An arginine stands out on one strand of the target, a DUF4783 domain-containing protein from a Cyclobacteriaceae bacterium. It shares the site with a hydrophobic patch and several other charged residues, and facing them is a 93-residue minibinder. None of these binders was made or tested, so all structures and binding effects are predictions.

Target sequence: MRTNKWIAVVVLAFIYGGAMAQTEIFAPIKDAIKANNAKEAIKHFNQSVDINIEGDVNNYSKAQAEFVLADFFKKHPASDFSIIHAGASENALMFYAICKYTSGGSSYSVLMRVKESAKKYYVHEISFIKE

Starting binder: DNRVDFYYEGGEPGRRGEIIERLLREAVRESGLPDVIAHINLERPTVLIVDMSPNARHNAQVRFPSDEGDDDLDEDELREDFREALRKLKAAQ

Structure prediction before any mutation:
Amino acid sequence: MRTNKWIAVVVLAFIYGGAMAQTEIFAPIKDAIKANNAKEAIKHFNQSVDINIEGDVNNYSKAQAEFVLADFFKKHPASDFSIIHAGASENALMFYAICKYTSGGSSYSVLMRVKESAKKYYVHEISFIKE
Amino acid sequence: DNRVDFYYEGGEPGRRGEIIERLLREAVRESGLPDVIAHINLERPTVLIVDMSPNARHNAQVRFPSDEGDDDLDEDELREDFREALRKLKAAQ
């Protein structure tokens, strides 16, 4: 019976730690996108990143990605941007977030994929899929 | 030995969710893709299929009929739509 207190503490810590870890990976880029701050957003990008705008997929340098995002934000200013779900691949080498981006009366599903390199997380893909 | 995880938006999955999950699991197993995430929006309605294989770069979207009216999902049509979507994801690897 005395081991139950330890089990409960471990379970609570694991639950909070797991969920917050995945959300924390995406929190800085979520905030940058919600603010329509392309310069801040690309700080989290890989040097080479795939950007899908409504089915138009291209591979960009980080510097090109800033321009592409800024253009999207100018055309579709964010009313809101939130994470719907975040998780990891089975081998835990890739992490993803499915988000909702709203702009006036329009909305987009946003998929982001990140990978870890040198103990930091870098976005390798961001897709804006019109709903 | 495939992983398919399902996440829902826009309502209660119910019987339509059970059919979608069964048919998509079949298509994923047939495709050989080892790790797939499915986001099902019951309001749009759509399934966003995300390939989480190593070095995966692509996703696919499948639309299905809304829960408007009395018609059930056409399972044969939906099965083929999922097969085509997974075929495209596999080919893009």
């Amino acid at each position: 019976m005395r081991t139950n207190k330890w089990i409960a503490v471990v379970v609570l810590a694991f639950i909070y730690g797991g969920a917050m870890a995945q959300t924390e990976i995406f929190a800085p880029i979520k905030d940058a996108i919600k603010a329509n701050n392309a310069k801040e957003a690309i700080k989290h990008f890989n040097q080479s990143v795939d950007i899908n705008i409504e089915g138009d997929v291209n591979n960009y340098s980080k510097a090109q990605a800033e321009f592409v995002l800024a253009d999207f934000f100018k055309k579709h200013p964010a009313s809101d941007f939130s994470i719907i779900h975040a998780g990891a691949s089975e081998n835990a080498l890739m992490f993803y977030a499915i988000c909702k981006y709203t702009s006036g009366g329009s909305s987009y599903s946003v998929l982001m994929r990140v990978k870890e390199s040198a103990k930091k997380y870098y976005v390798h893909e961001i897709s804006f899929i019109k709903e | 030995d495939n992983r398919v995880d399902f996440y829902y938006e826009g309502g209660e999955p119910g019987r339509r969710g059970e059919i979608i999950e069964r048919l998509l699991r079949e298509a994923v197993r047939e495709s050989g893709l080892p790790d797939v995430i499915a986001h099902i929006n019951l309001e749009r309605p759509t399934v966003l299929i995300v390939d989480m294989s190593p070095n995966a770069r692509h996703n696919a979207q499948v639309r299905f009929p809304s829960d408007e009216g009395d018609d059930d999902l056409d399972e044969d049509e939906l099965r083929e739509d999922f097969r085509e979507a997974l075929r495209k994801l596999k080919a893009a690897q």

That arginine, R113, hydrogen-bonds to the binder's backbone at D51 and H58. The binder's strands lay I37, H39, L48 and V50 against target Y96, I98, I129 and L111, respectively, while its loop residue M52 rests on target S89, M94 and Y96. Salt bridges join binder E9 to target K100 and binder R57 to target D50. Each step mutates the current lead, initially this design.

Step 1, D51E + N55R + A56L, is predicted to weaken binding greatly. E51 keeps the backbone bond to target R113 and L56 adds one, but R55 finds no steady partner. Binder D35, M52 and N59 lose their packing against target E90, M94 and L111, respectively, which may outweigh the new bond.

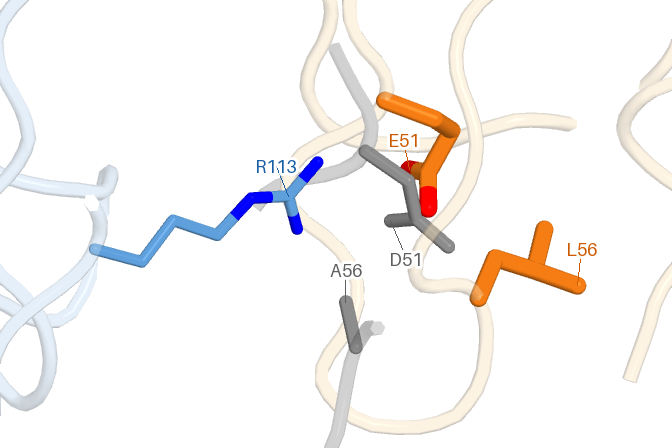
A56L and D51E beside target R113, with old side chains in gray, new ones in orange and target residues in blue. Each close-up shows one of several predicted models, with close polar atoms joined by dashes; a bond that most other predictions lack is treated as absent in the text.

With R57Y in step 2, predicted affinity falls. The loop's new tyrosine lies against target D50 and E125, but the salt bridge to D50 is gone. A neutral ring probably suits this acidic spot less well than a positive charge.

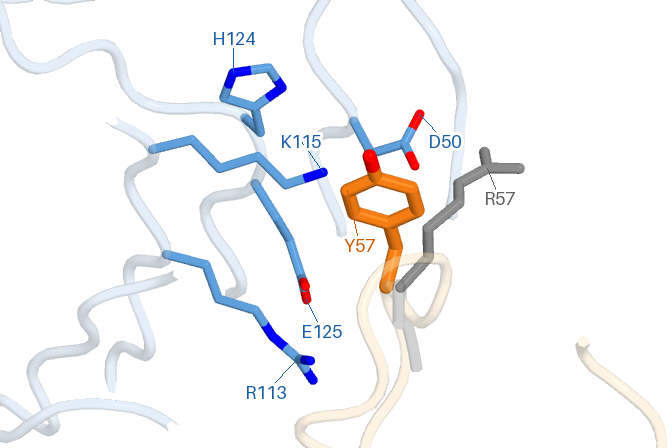
R57Y among target D50, R113, K115, H124 and E125.

Step 3 brings M52Y + N59I, and the design is far less likely to bind, by the model. The binder sits differently: Y52 leaves the methionine's site for target L111, S127 and I129, while I59 gives up L111 and only grazes target I98. Either loop mutation could be behind the shift.

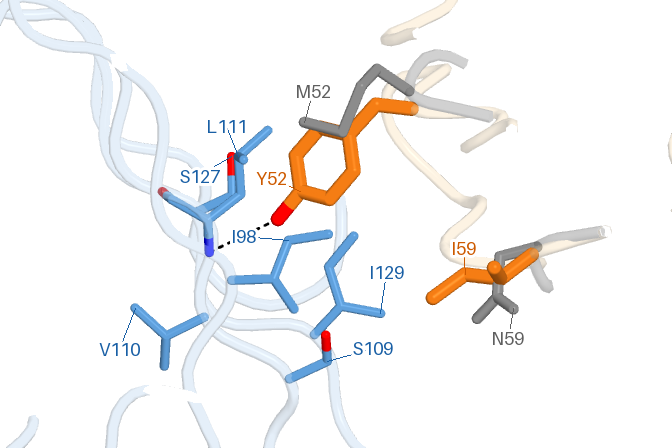
M52Y and N59I near target I98, L111, S127 and I129, with the old binder laid onto the new pose.

R3K + A56M + H58F, step 4, is expected to hurt badly. M56 gains packing against target M94 and R113, but position 3, in the first strand, loses its hydrogen bond to the backbone of target A88, and position 58 loses its bond to R113. Binder M52 also lets go of M94, so the new methionine may simply displace an existing contact.

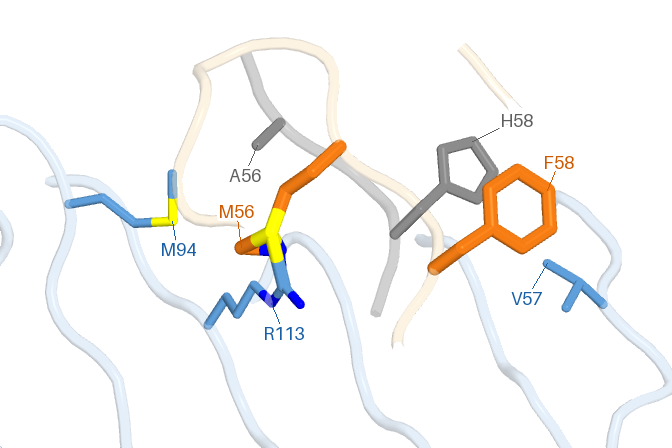
A56M and H58F with target V57, M94 and R113.

For step 5, R3M + E9P + L48D, the predicted effect is strongly negative. The binder can no longer be placed reliably, leaving no new contacts to read. Plausibly, proline disrupts the first strand while removing the salt bridge to target K100, and aspartate puts a charge where leucine covered target I129.

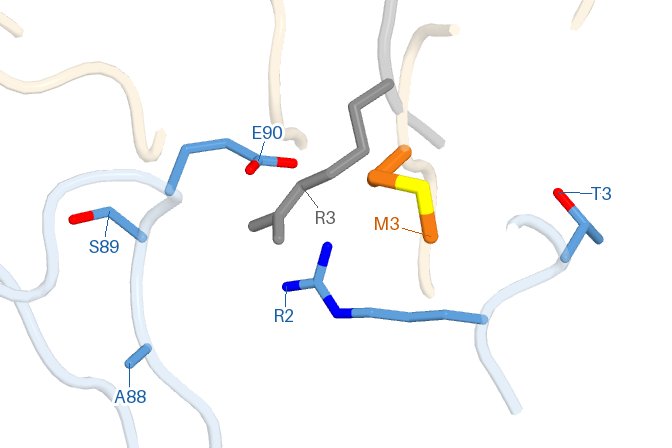
R3M with target residues including A88, S89 and E90.

Step 6, S53F + R57D + N59K, lowers predicted affinity. In an altered pose, neither F53 nor D57 holds a steady contact, and K59 trades target L111 for a light brush with H85 and I98. Reversing the charge that paired with target D50 is a likely contributor, though it is not isolated here.

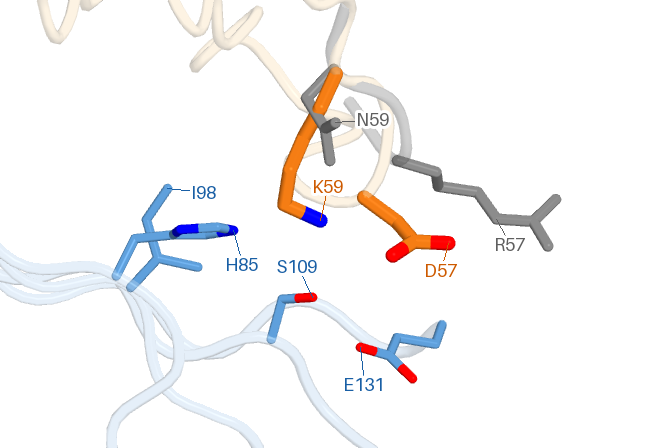
N59K and R57D with target H85, I98, S109 and E131, the old binder laid onto the new pose.

E9L alone, in step 7, is predicted to weaken binding. The glutamate paired with target K100 while sitting near the like charge of target E131, which leucine merely skims. The salt bridge appears to be worth more than relief from that repulsion.

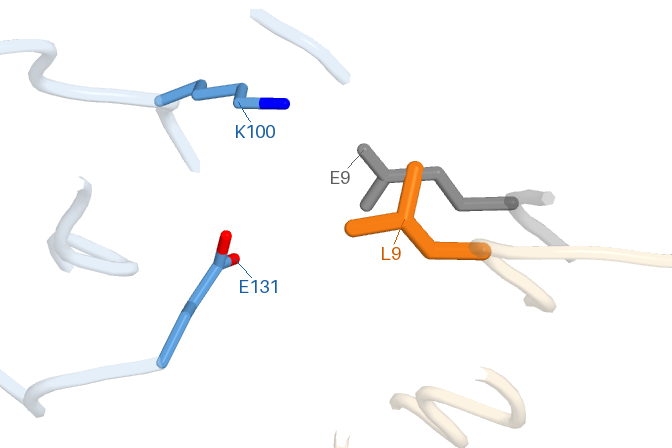
E9L beside target K100 and E131.

In step 8, P54W + N55H + A56V, predicted affinity falls sharply. These loop positions had only glancing contacts. Now V56 leans on target E125, H55 hardly reaches target R113, and W54 has no stable partner. The cost may lie farther away, where binder R3 loses its bond to target A88 and binder D35 its packing against target E90.

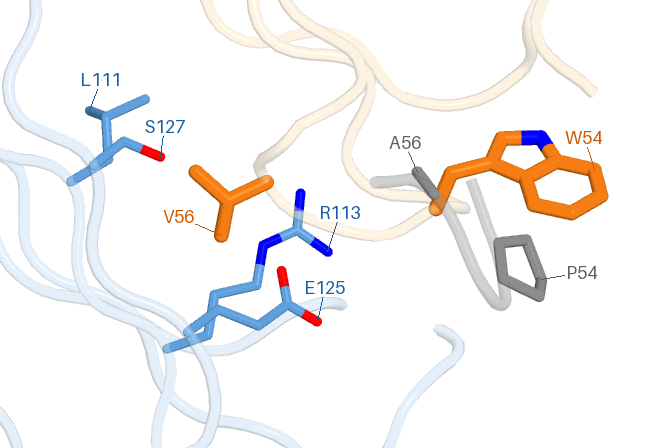
A56V and P54W with target L111, R113, E125 and S127, the old binder laid onto the new pose.

Step 9 is V50T, which is expected to hurt. Threonine has nearly valine's shape and still meets target L111 from the third strand, but binder N59 loses its hold on that leucine. A hydroxyl probably fits this greasy surface poorly, and new backbone bonds to target K115 and R113 do not compensate.

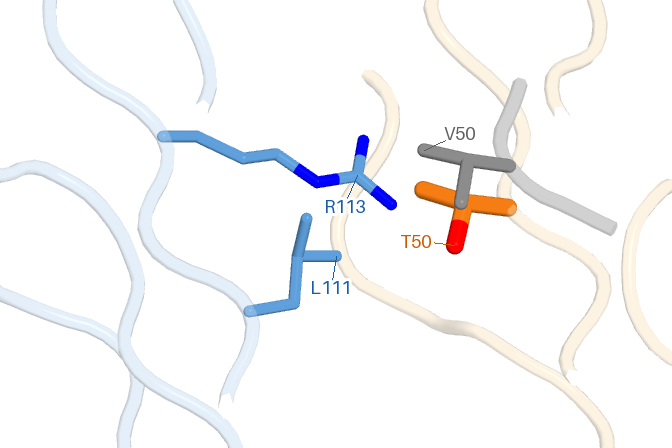
V50T next to target L111 and R113.

Step 10 is T46S, and the predicted effect is positive. Neither residue at this third-strand position steadily touches the target, so direct contacts don't explain the gain. Elsewhere, binder N59 now hydrogen-bonds to target S127, and binder R63 to the backbone of target K130, perhaps because the sheet settles differently. T46S joins the current lead.

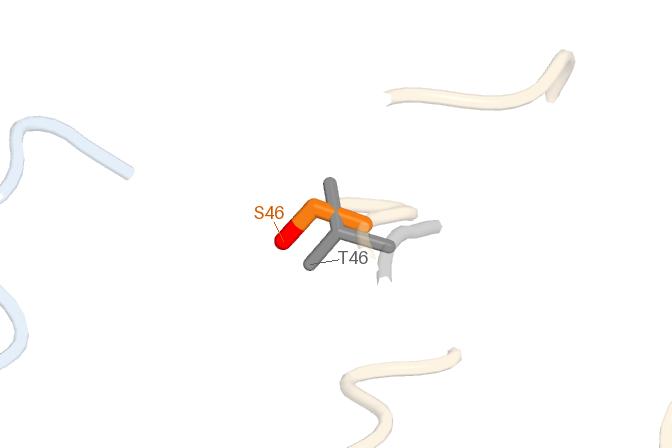
T46S, with no target residue close enough to be drawn.

R44H, step 11, makes the design much less likely to bind, by the model. In the current lead this loop arginine rests against target E131, and with histidine no dependable pose emerges. Losing a long, positive side chain beside an acid may be more than this version of the interface can absorb.

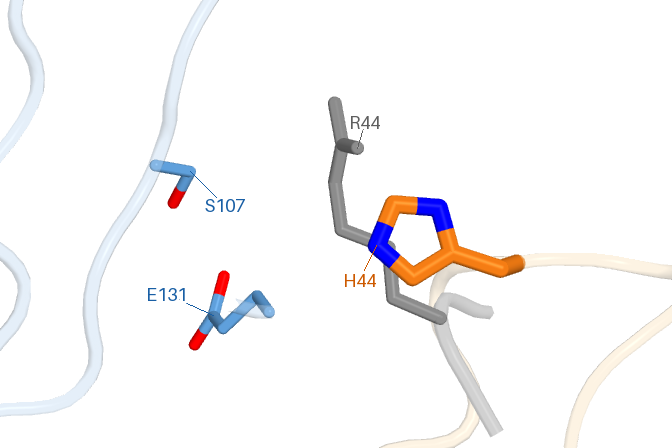
R44H near target S107 and E131, with the variant laid onto the earlier design's pose.

Step 12 combines I37N + V50K + R63N and is predicted to weaken binding severely. The binder's placement is again uncertain. I37 and V50 had covered target Y96 and L111, so polar replacements probably spoil the hydrophobic center, although R63's bond to the target backbone is also at stake.

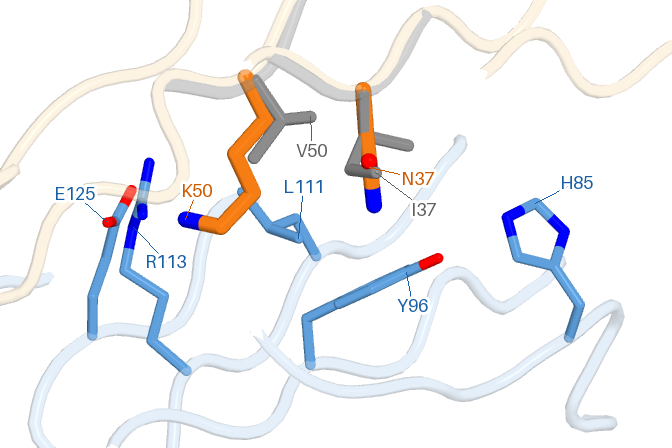
V50K and I37N near target Y96, L111 and R113, with the variant laid onto the earlier design's pose.

D35N + R57S + Q61R, in step 13, has a large negative predicted effect. On the fourth strand, R61 adds hydrogen bonds to target S109 and the I129 backbone, while S57 bonds to target E125. But N35 releases target E90, the salt bridge to target D50 disappears, and binder D51 loses target R113. The new contacts seem a poor trade for the old.

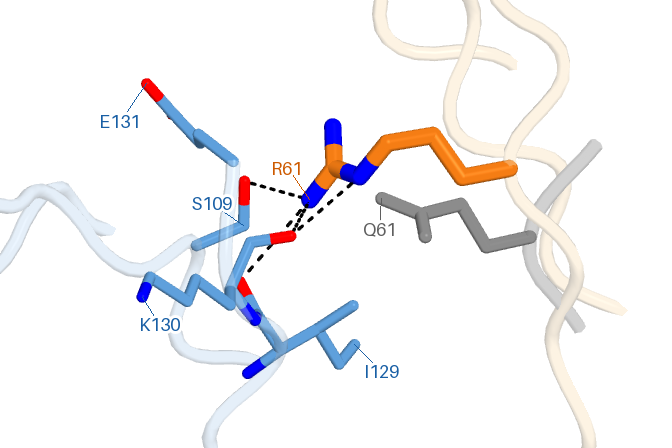
Q61R with target S109, I129, K130 and E131.

Step 14, M52L, leaves predicted affinity about the same. Leucine keeps target S89 and Y96 but misses M94, suggesting that another medium-sized hydrophobic residue can do this job. The current lead retains methionine.

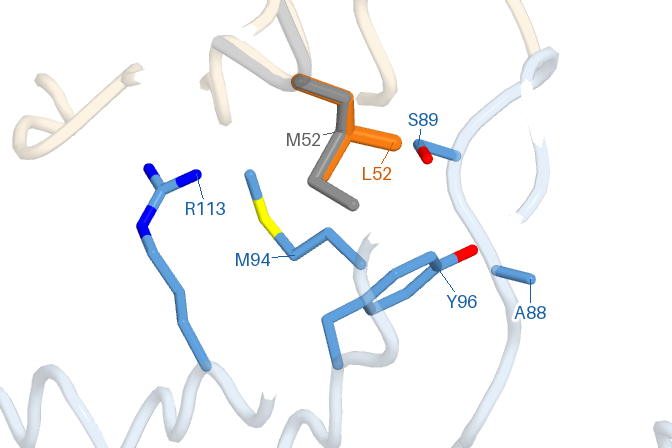
M52L among target A88, S89, M94, Y96 and R113.

In step 15, R44H + N59V, predicted affinity rises. V59 gives up asparagine's hydrogen bonds to target E125 and S127 and spans target L111 and I129, while H44 lies against target E131. New hydrogen bonds link binder H39, N41 and the H58 backbone to target H85, E131 and E125, respectively. Since R44H alone was strongly unfavorable, valine appears to make the difference, probably by matching the hydrophobic patch. Both mutations are carried forward.

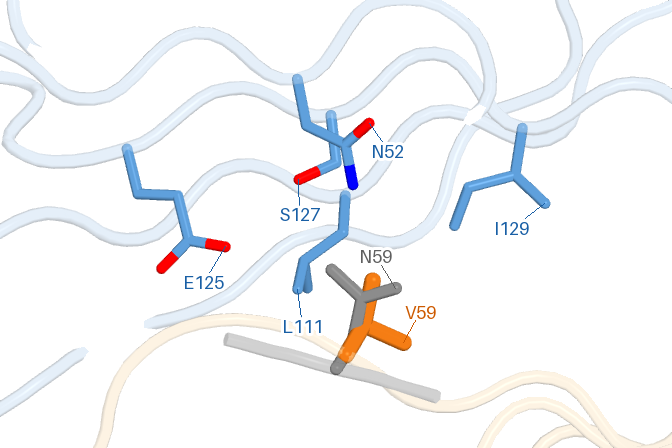
N59V with target N52, L111, E125, S127 and I129.

Step 16, I37R + N41L + R63L, is expected to hurt a great deal. No trustworthy pose remains. Arginine brings a charge to the position that covered target Y96, and leucine side chains cannot reproduce the hydrogen bonds to target E131 and the K130 backbone. Any of these could be responsible.

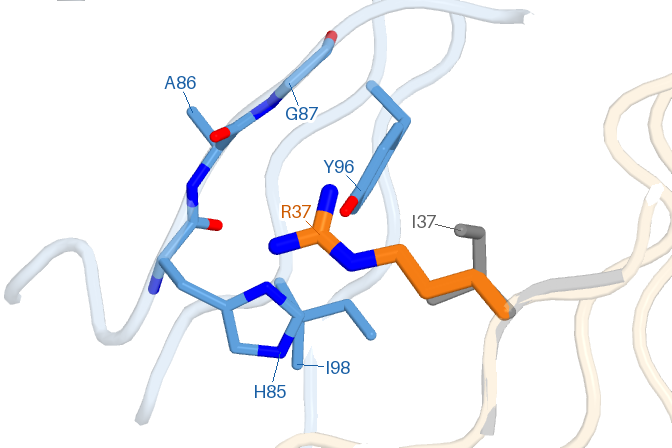
I37R near target H85, Y96 and I98, with the variant laid onto the earlier design's pose.

M52L returns in step 17, and its predicted effect is roughly neutral. This time leucine reaches target S89, M94 and Y96 just as methionine does, though binder H39 loses its bond to target H85. The side chains look nearly interchangeable, and M52 stays.

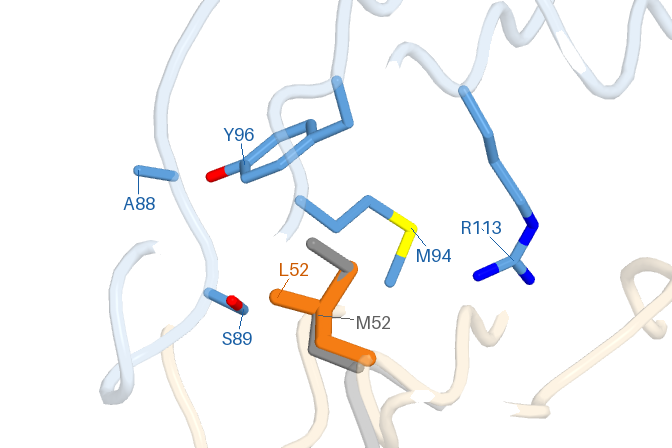
M52L beside target A88, S89, M94, Y96 and R113.

With P54D + R57L + R63M in step 18, predicted affinity drops steeply. L57 contacts target E125 in place of the salt bridge to D50, M63 loses the bond to target K130, and D54 only brushes target R113. Binder N41 and H44 also part from target E131, suggesting a wider loosening of the polar contacts.

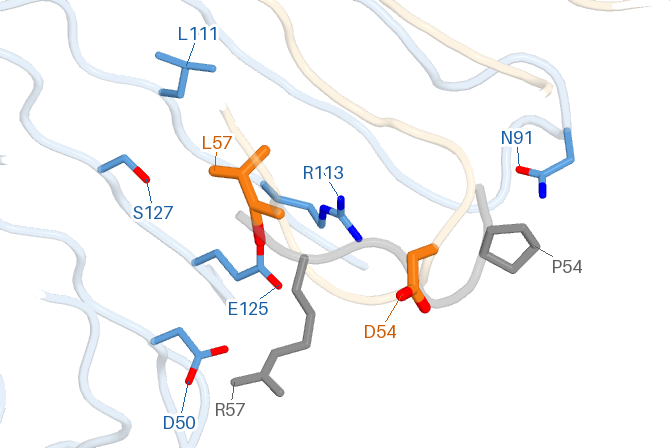
R57L and P54D with target residues including D50, N91, R113 and E125.

Step 19, D35E + D51P + H58G, is predicted to strengthen binding. On the second strand, the longer E35 keeps its contacts with target E90 and also reaches target S89. P51 preserves the backbone bond to target R113, and G58 those to R113 and E125, despite losing histidine's packing against target V57. Proline may stiffen the strand's end while glycine eases the loop's turn, but no single mutation can take the credit. All three are kept.

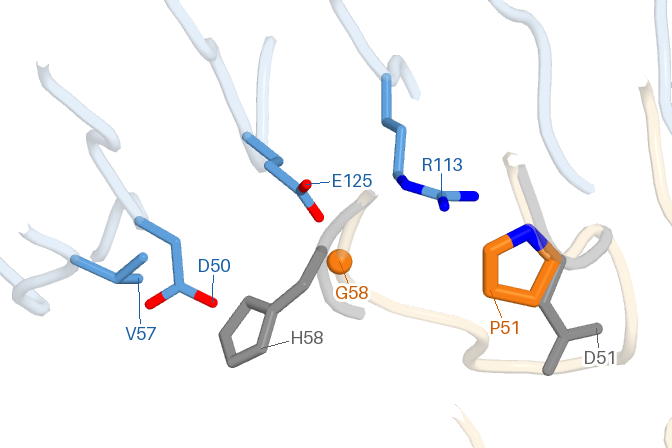
H58G and D51P with target D50, V57, R113 and E125.

This is the best design overall. It carries D35E + R44H + T46S + D51P + H58G + N59V, has a confidently modelled interface, and is predicted to bind far better than the start.

Final binder: DNRVDFYYEGGEPGRRGEIIERLLREAVRESGLPEVIAHINLEHPSVLIVPMSPNARGVAQVRFPSDEGDDDLDEDELREDFREALRKLKAAQ

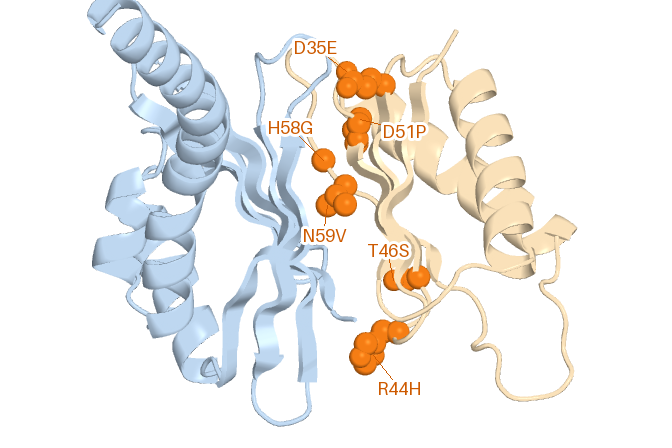
The whole final complex, with the target in pale blue, the binder in pale orange and side chains that differ from the start as orange spheres.

For this target, the predictions favor a hydrophobic center of modest-sized side chains: binder I37 on target Y96, and binder L48, V50 and V59 over target L111 and I129. Methionine or leucine suits binder position 52, against target S89, M94 and Y96.

Around that center they favor matched charges, with binder R57 facing target D50 and binder E9 facing target K100. Binder R3 and E35 hold the target's E90 loop, while binder Q61 and R63 bond to the backbone of target K130. Binder positions 51 and 58 meet target R113 through their backbones, so proline and glycine can serve there. Serine is preferred to threonine at binder position 46, even without direct contact.

The predictions argue against polar or charged residues in the center and against giving up the salt bridges at binder positions 9 and 57. Histidine at 44 fared well only alongside V59, and every variant that put phenylalanine, tyrosine or tryptophan into the binder's 52–59 loop lowered predicted affinity, though most carried other mutations too.